Much of this site is charged or polar, so a binder has to repay the cost of stripping water from it while also fitting a few exposed rings. The target is a WbuC cupin-fold metalloprotein from an unclassified Spirochaetota bacterium, and the binder is a 125-residue nanobody. Every structure and outcome here comes from prediction rather than measurement.

Target: MDDYQIISFRTINDLISSAKRSPRLRRNLNLHEPEDVIQRFLNAMTPGTYVRPHRHMNPPTAETFIVLRGRVAVVFFDDFGNITGYQDLGEKCEGKGIDLKPEIWHSVICLKDAVLFEVKQGPYRPETAKEFAEWAPPEDDVKVKDYLRYVIEKIGG

Starting nanobody: QVQLVESGGGSVQAGGSLRLSCVASGDTFDIKLMGWFRQAPGKEREGVAALITSNGKAYYADSVKGRFTVSLDNAKNTVYLQMNSLKPEDTALYYCAATEDDNVSDLFGGEVDYWGQGTQVTVSA

Predicted structure:
């Protein structure tokens, strides 16, 4: 029984490798149990991964993440799916993390193989699943490649 | 990679029961979560039930809680969905899902590595 665990370079490197092999080009690693009141996890992402625009409203849940490796852009949307802004975070960026209000439509674009440390309110409940934007394609939709390209172009990528 | 094959779908009258099975094959040793989704005509796919493969702890959508039971036979790499007290609104194409991720909330949101082909469940009034 360990009192702590280290988030090491090996942890990060192994998780990135796992993300590259993932059908979704990303992989999480929970540091918490579902019952915990504070969810903490690592999220490895590689370019090409698609995070469907979403928000956390039932219940409203704040979310914070810090870029431990690589580079991402957080992209913001209005209720109609128009991009209203973005923030580059991580390597060679002034920003290293972001703290999001619950009601904000957002997505994350991976610009360089990345690992995020994420924190949000728990405990997990099935009825508190992310609210996905109807104006954005589901993850396994054929339109995803074109939509992702559109978003990347809009943020100067 | 991983293949998921569902079986056990069919037609029943309201109040009836069905048991769905999903056999996982291939590189299954890293699968952390397995579960069931359903898609009614004209609707998006929604999470129904899921479990953690290492300890069998189960989670349910509110709409099926108390009526459905998800379980796992690790020796057979098979997840089951026992559906009791079926209602017409349970009519849907039911999909098995699996992921190497360990975040249950992400699974229910449809962040899934592997999908089955689906099996139809039809509940008549």

Numbering runs sequentially along each chain, without an antibody scheme. The nanobody's CDR3 loop makes most of the starting contacts, setting acidic side chains against target Arg24, Arg26, Arg27 and Lys130.

## Mutant 1: Positions 104 and 106

For Val104→Leu and Asp106→Asn in CDR3, the model expects binding to rise. Valine packs against target Tyr124, while the longer leucine also reaches Pro34 and adds a backbone hydrogen bond to Tyr124. Asn106 gives up a salt bridge to target Lys130, but binder Asp102 and Asn103 gain hydrogen bonds to target Asn28. Either edit could be responsible, and both carry forward.

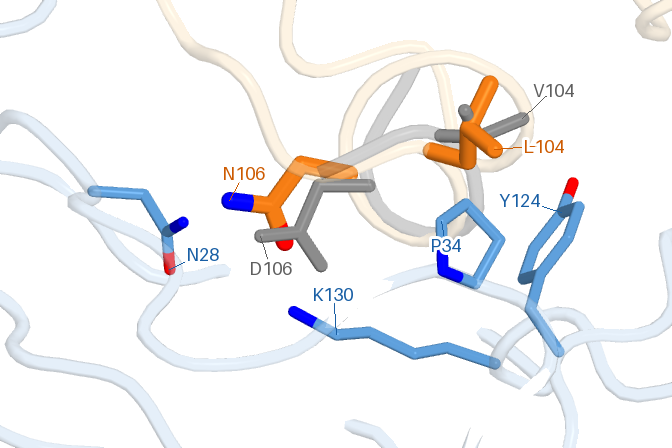
Val104→Leu and Asp106→Asn, with old side chains gray, new ones orange, and target Asn28, Pro34, Tyr124 and Lys130 blue. The close-ups each come from a single predicted structure, whose polar contacts are dashed; only those that persist from model to model count as bonds in the text.

## Mutant 2: Positions 52 and 108

Given Ile52→Leu and Phe108→Val, the nanobody is predicted to bind far worse, with no reliable placement on the target. Ile52 in CDR2 only grazes target Pro34, whereas Phe108 in CDR3 rests against target Tyr124 and Pro126. A short, branched valine may fit poorly there, though the effects cannot be separated. Both edits are dropped.

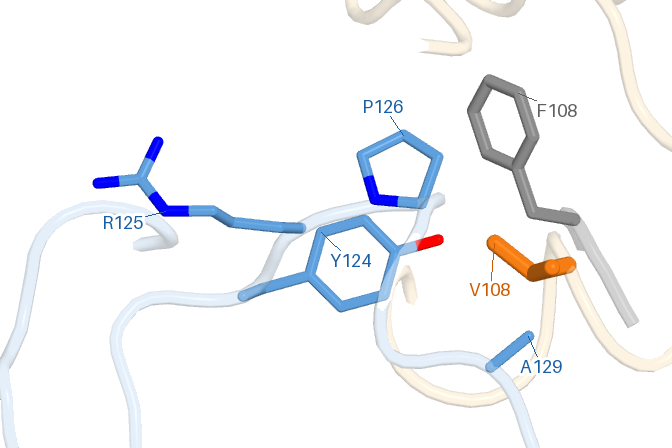
Phe108→Val beside target Tyr124 and Pro126.

## Mutant 3: Position 59

Tyr59→Pro destabilizes the modelled complex and is discarded. This CDR2 tyrosine lies against target Pro34 and Tyr124, while proline merely brushes the target's Pro126. Losing the broad aromatic surface probably hurts, and proline may also strain the backbone.

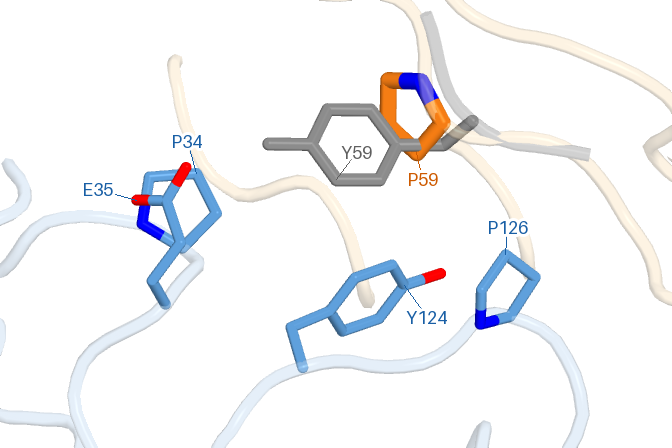
Tyr59→Pro with target Pro34, Tyr124 and Pro126.

## Mutant 4: Positions 59 and 104

Tyr59→Glu with Leu104→Lys is expected to weaken the complex greatly. Both original side chains cover target Pro34 and Tyr124. No dependable structure emerges, but charged groups are plausibly poor partners for those rings. Neither edit stays.

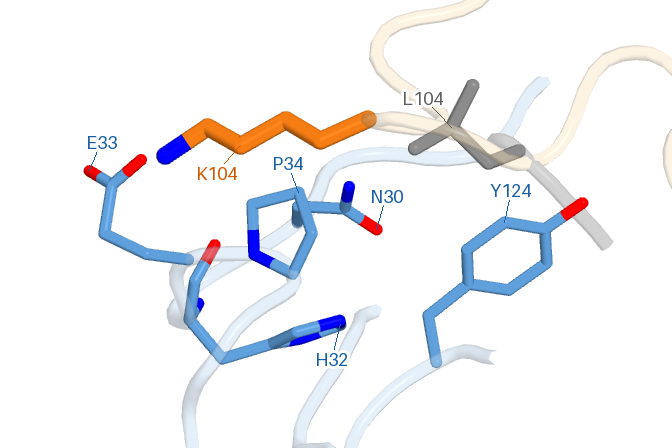
Leu104→Lys, laid onto the earlier design's pose, near target Pro34 and Tyr124.

## Mutant 5: Positions 103 and 105

With Asn103→Leu and Ser105→Asp in CDR3, predicted binding rises. Leucine trades a hydrogen bond with target Asn28 for nonpolar contact with Phe41. Where serine only skims target Lys120 and Tyr124, aspartate forms a salt bridge with the lysine and packs against the ring. Both changes look chemically helpful, and they enter the best design so far together.

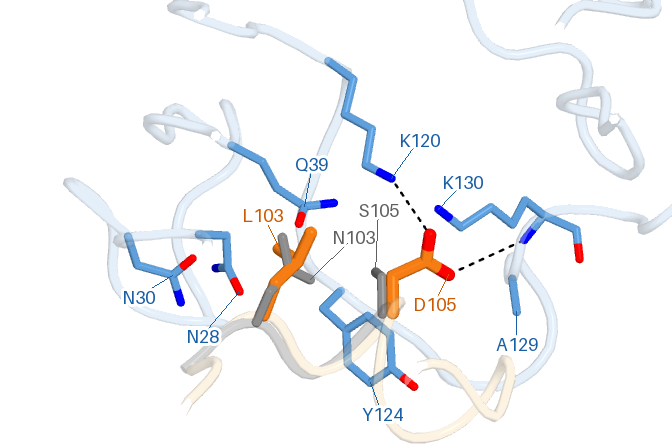
Asn103→Leu and Ser105→Asp among target Asn28, Lys120 and Tyr124.

## Mutant 6: Positions 32 and 104

If the binder takes Lys32→Phe and Leu104→Phe, it is expected to bind much worse. Lys32 in CDR1 has no lasting target contact, while Leu104 sits against target Pro34 and Tyr124. Phenylalanine may be too bulky at 104, but the mutant's structure is too uncertain to tell. The pair is set aside.

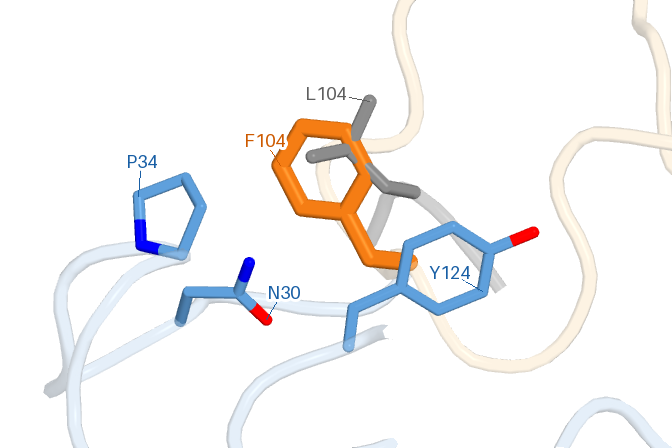
Leu104→Phe near target Asn30, Pro34 and Tyr124.

## Mutant 7: Positions 105 and 109

The computed outcome of Asp105→Ser and Gly109→Pro is a severely destabilized complex with no trustworthy pose. Serine cannot keep the salt bridge to target Lys120. Gly109 hardly meets target Phe132, but proline could restrict a bend that CDR3 needs. Neither edit is kept.

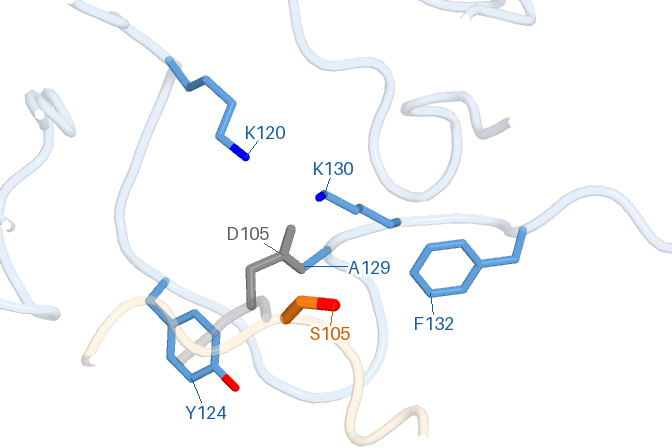
Asp105→Ser near target Lys120, Tyr124 and Phe132.

## Mutant 8: Positions 101 and 102

Asp101→Thr and Asp102→Glu, both in CDR3, are expected to weaken the complex sharply and are left behind. Asp101 forms salt bridges with target Arg24 and Arg27, whereas threonine offers only a hydrogen bond to Asn28. Glu102 preserves the backbone hydrogen bonding with target Asn30, so the missing charge at 101 is the likelier cause.

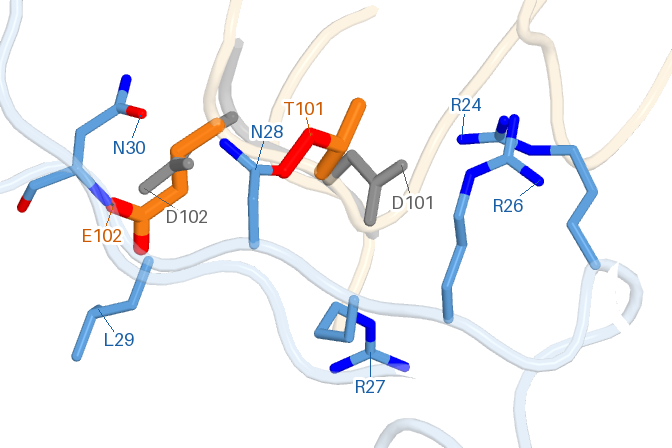
Asp101→Thr and Asp102→Glu along target Arg24, Arg27, Asn28 and Asn30.

## Mutant 9: Positions 105 and 110

For Asp105→Ser and Gly110→Arg, the model expects binding to fall. Serine still touches target Tyr124 but loses the charge pairing with Lys120. Further along CDR3, a glycine that grazes target Glu139 becomes an arginine close to target Arg52, where the like charges may repel. The best design so far stands.

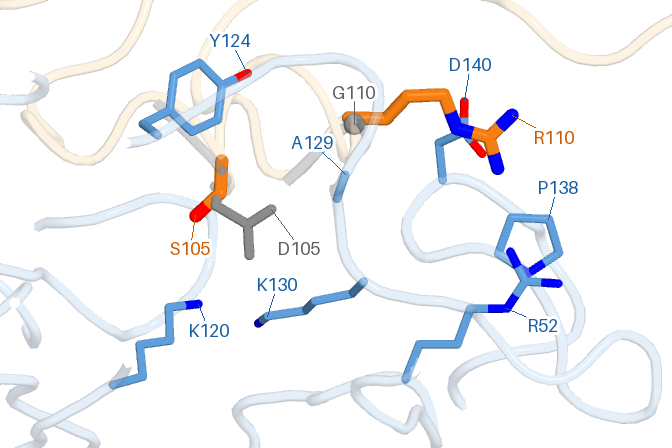
Asp105→Ser and Gly110→Arg with target Arg52, Lys120 and Tyr124.

## Mutant 10: Position 108

Given Phe108→Met, the nanobody is predicted to bind better, and the edit carries forward. Phenylalanine packs against target Pro126, yet methionine makes only glancing contact there and at Tyr124, so local packing does not explain the gain. Binder Asp105 picks up a hydrogen bond to target Gln39, perhaps because the flexible methionine lets the loop settle differently.

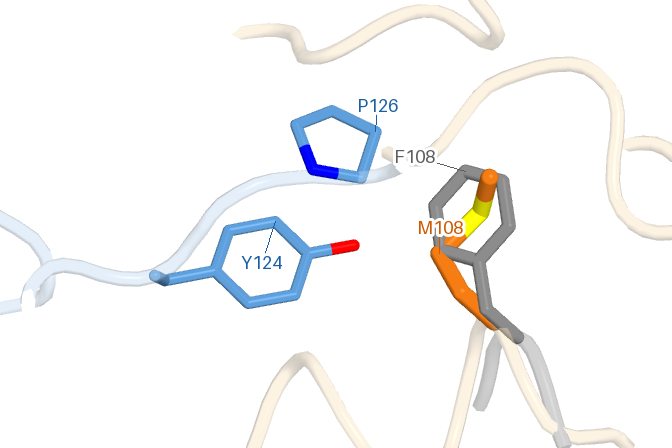
Phe108→Met beside target Tyr124 and Pro126.

## Mutant 11: Positions 101 and 104

Together, Asp101→Thr and Leu104→Met strongly destabilize the modelled complex, leaving its arrangement uncertain. Threonine again removes the charge facing target Arg24 and Arg27. That probably matters, and it obscures how well methionine suits target Pro34 and Tyr124. Both edits are dropped.

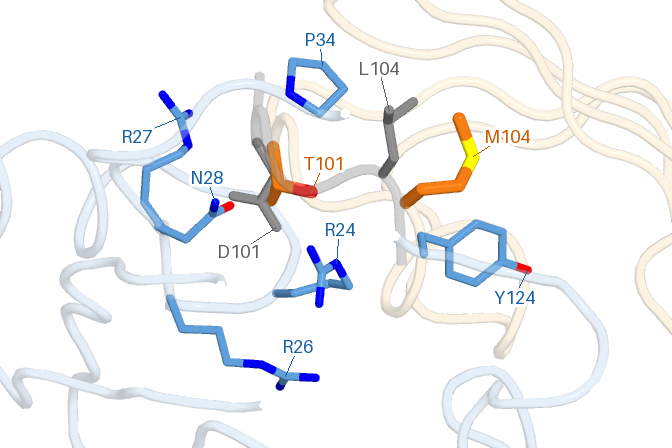
Asp101→Thr and Leu104→Met with target Arg24, Arg27, Pro34 and Tyr124.

## Mutant 12: Positions 104 and 113

Leu104→Ile with Asp113→Ser is expected to weaken the complex. Isoleucine retains leucine's contacts with target Pro34 and Tyr124. Serine, near the end of CDR3, stays against target Pro23 but forfeits salt bridges to Arg24 and Arg27. Binder Glu100 also loses its bridge to target Arg27. Lost charge pairing seems the better explanation, and neither edit stays.

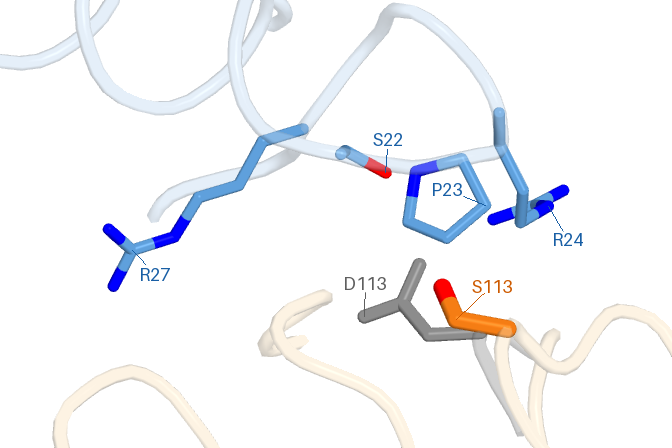
Asp113→Ser beside target Pro23, Arg24 and Arg27.

## Mutant 13: Positions 53 and 57

For Thr53→Val and Lys57→Arg in CDR2, the model expects binding to hold about level. Position 53 has no steady target contact either way, and arginine reproduces lysine's salt bridge with target Glu35. The best design so far is unchanged.

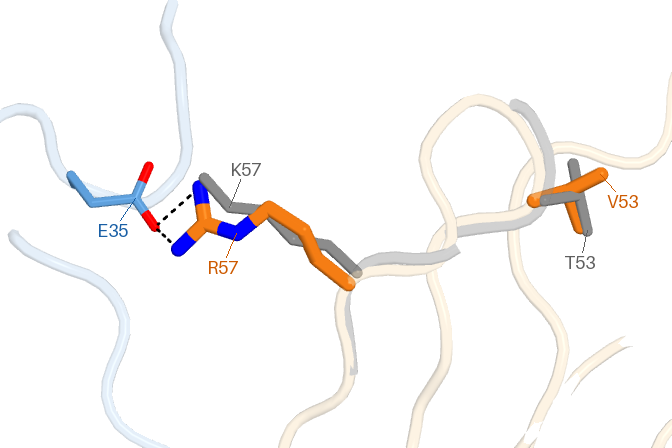
Thr53→Val and Lys57→Arg with target Glu35.

## Mutant 14: Positions 103 and 108

With Leu103→His and Met108→Phe, the binder is predicted to bind worse. Histidine keeps leucine's packing against target Asn28 and Phe41 and adds a hydrogen bond to Asn30. Phenylalanine returns to target Pro126, while binder Asp105 loses its bond to target Gln39. Reversing mutant 10 could account for the decline, so histidine's effect is unclear. Neither edit is retained.

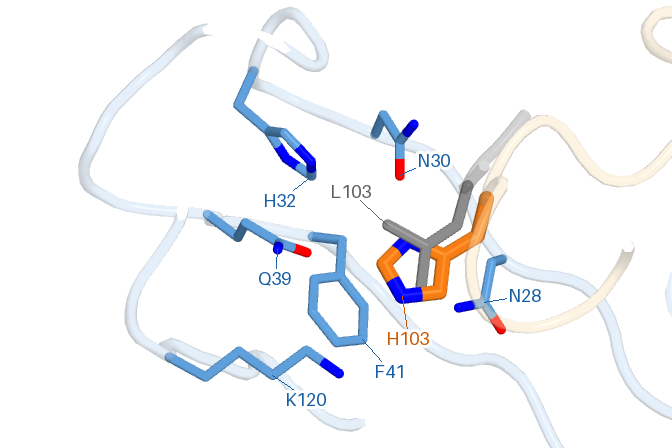
Leu103→His among target Asn28, Asn30 and Phe41.

## Mutant 15: Positions 101 and 104

The predicted outcome of Asp101→His and Leu104→Val is a far less stable complex, with no convincing pose. Histidine cannot supply a negative charge for target Arg24 and Arg27, and valine shortens the side chain that reaches target Pro34. Both may contribute, and both are discarded.

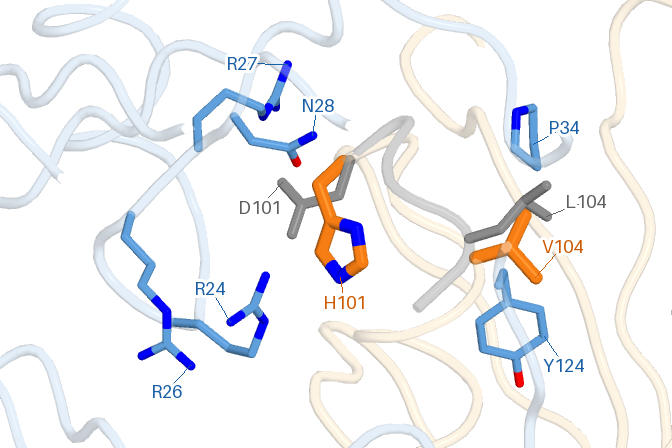
Asp101→His and Leu104→Val with target Arg24, Arg27, Pro34 and Tyr124.

## Mutant 16: Position 102

Asp102→Glu is expected to leave the complex about as stable, and is not adopted. Either acid packs against target Leu29 and Asn30 and makes backbone hydrogen bonds with Asn30, which may explain the tolerance. This points to Asp101→Thr as the damaging edit in mutant 8.

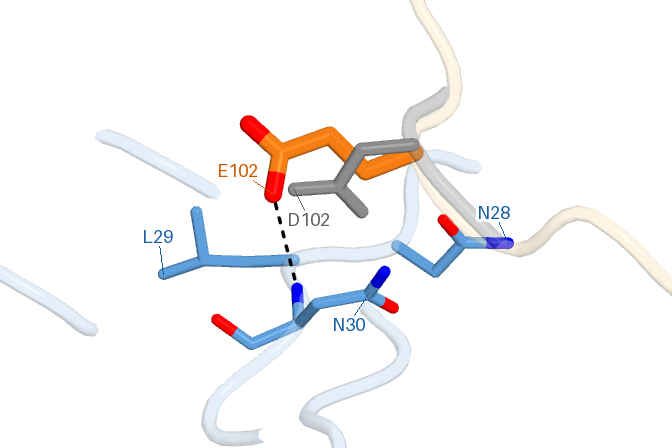
Asp102→Glu beside target Asn28, Leu29 and Asn30.

## What this target wants

The best design overall is mutant 10, carrying Asn103→Leu, Val104→Leu, Ser105→Asp, Asp106→Asn and Phe108→Met. It is predicted to bind far better than the start, with a confidently modelled interface.

Final nanobody: QVQLVESGGGSVQAGGSLRLSCVASGDTFDIKLMGWFRQAPGKEREGVAALITSNGKAYYADSVKGRFTVSLDNAKNTVYLQMNSLKPEDTALYYCAATEDDLLDNLMGGEVDYWGQGTQVTVSA

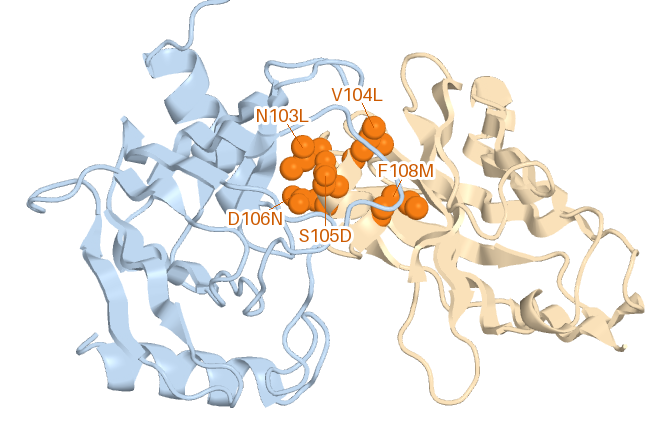
The final complex, with the target pale blue, the binder pale orange and side chains that differ from the start as orange spheres.

The predictions favor a CDR3 with acids placed around a hydrophobic center. Binder Asp101 and Asp113 pair with target Arg24 and Arg27, and binder Asp105 with target Lys120. Leucine at 103 meets target Phe41, leucine at 104 covers target Pro34 and Tyr124, and CDR2's Tyr59 leans on that same tyrosine. Methionine is preferred to phenylalanine at 108, while either acid serves at 102 and either lysine or arginine appears acceptable at 57.

The predictions disfavor proline at 59 and designs that remove the acids at 101, 105 or 113. They also argue against charges on the target's Pro34 and Tyr124 patch, a bulky ring at 104, valine at 108, proline at 109 and arginine at 110. Apart from proline at 59, these warnings come from paired edits, so each individual substitution's share remains uncertain.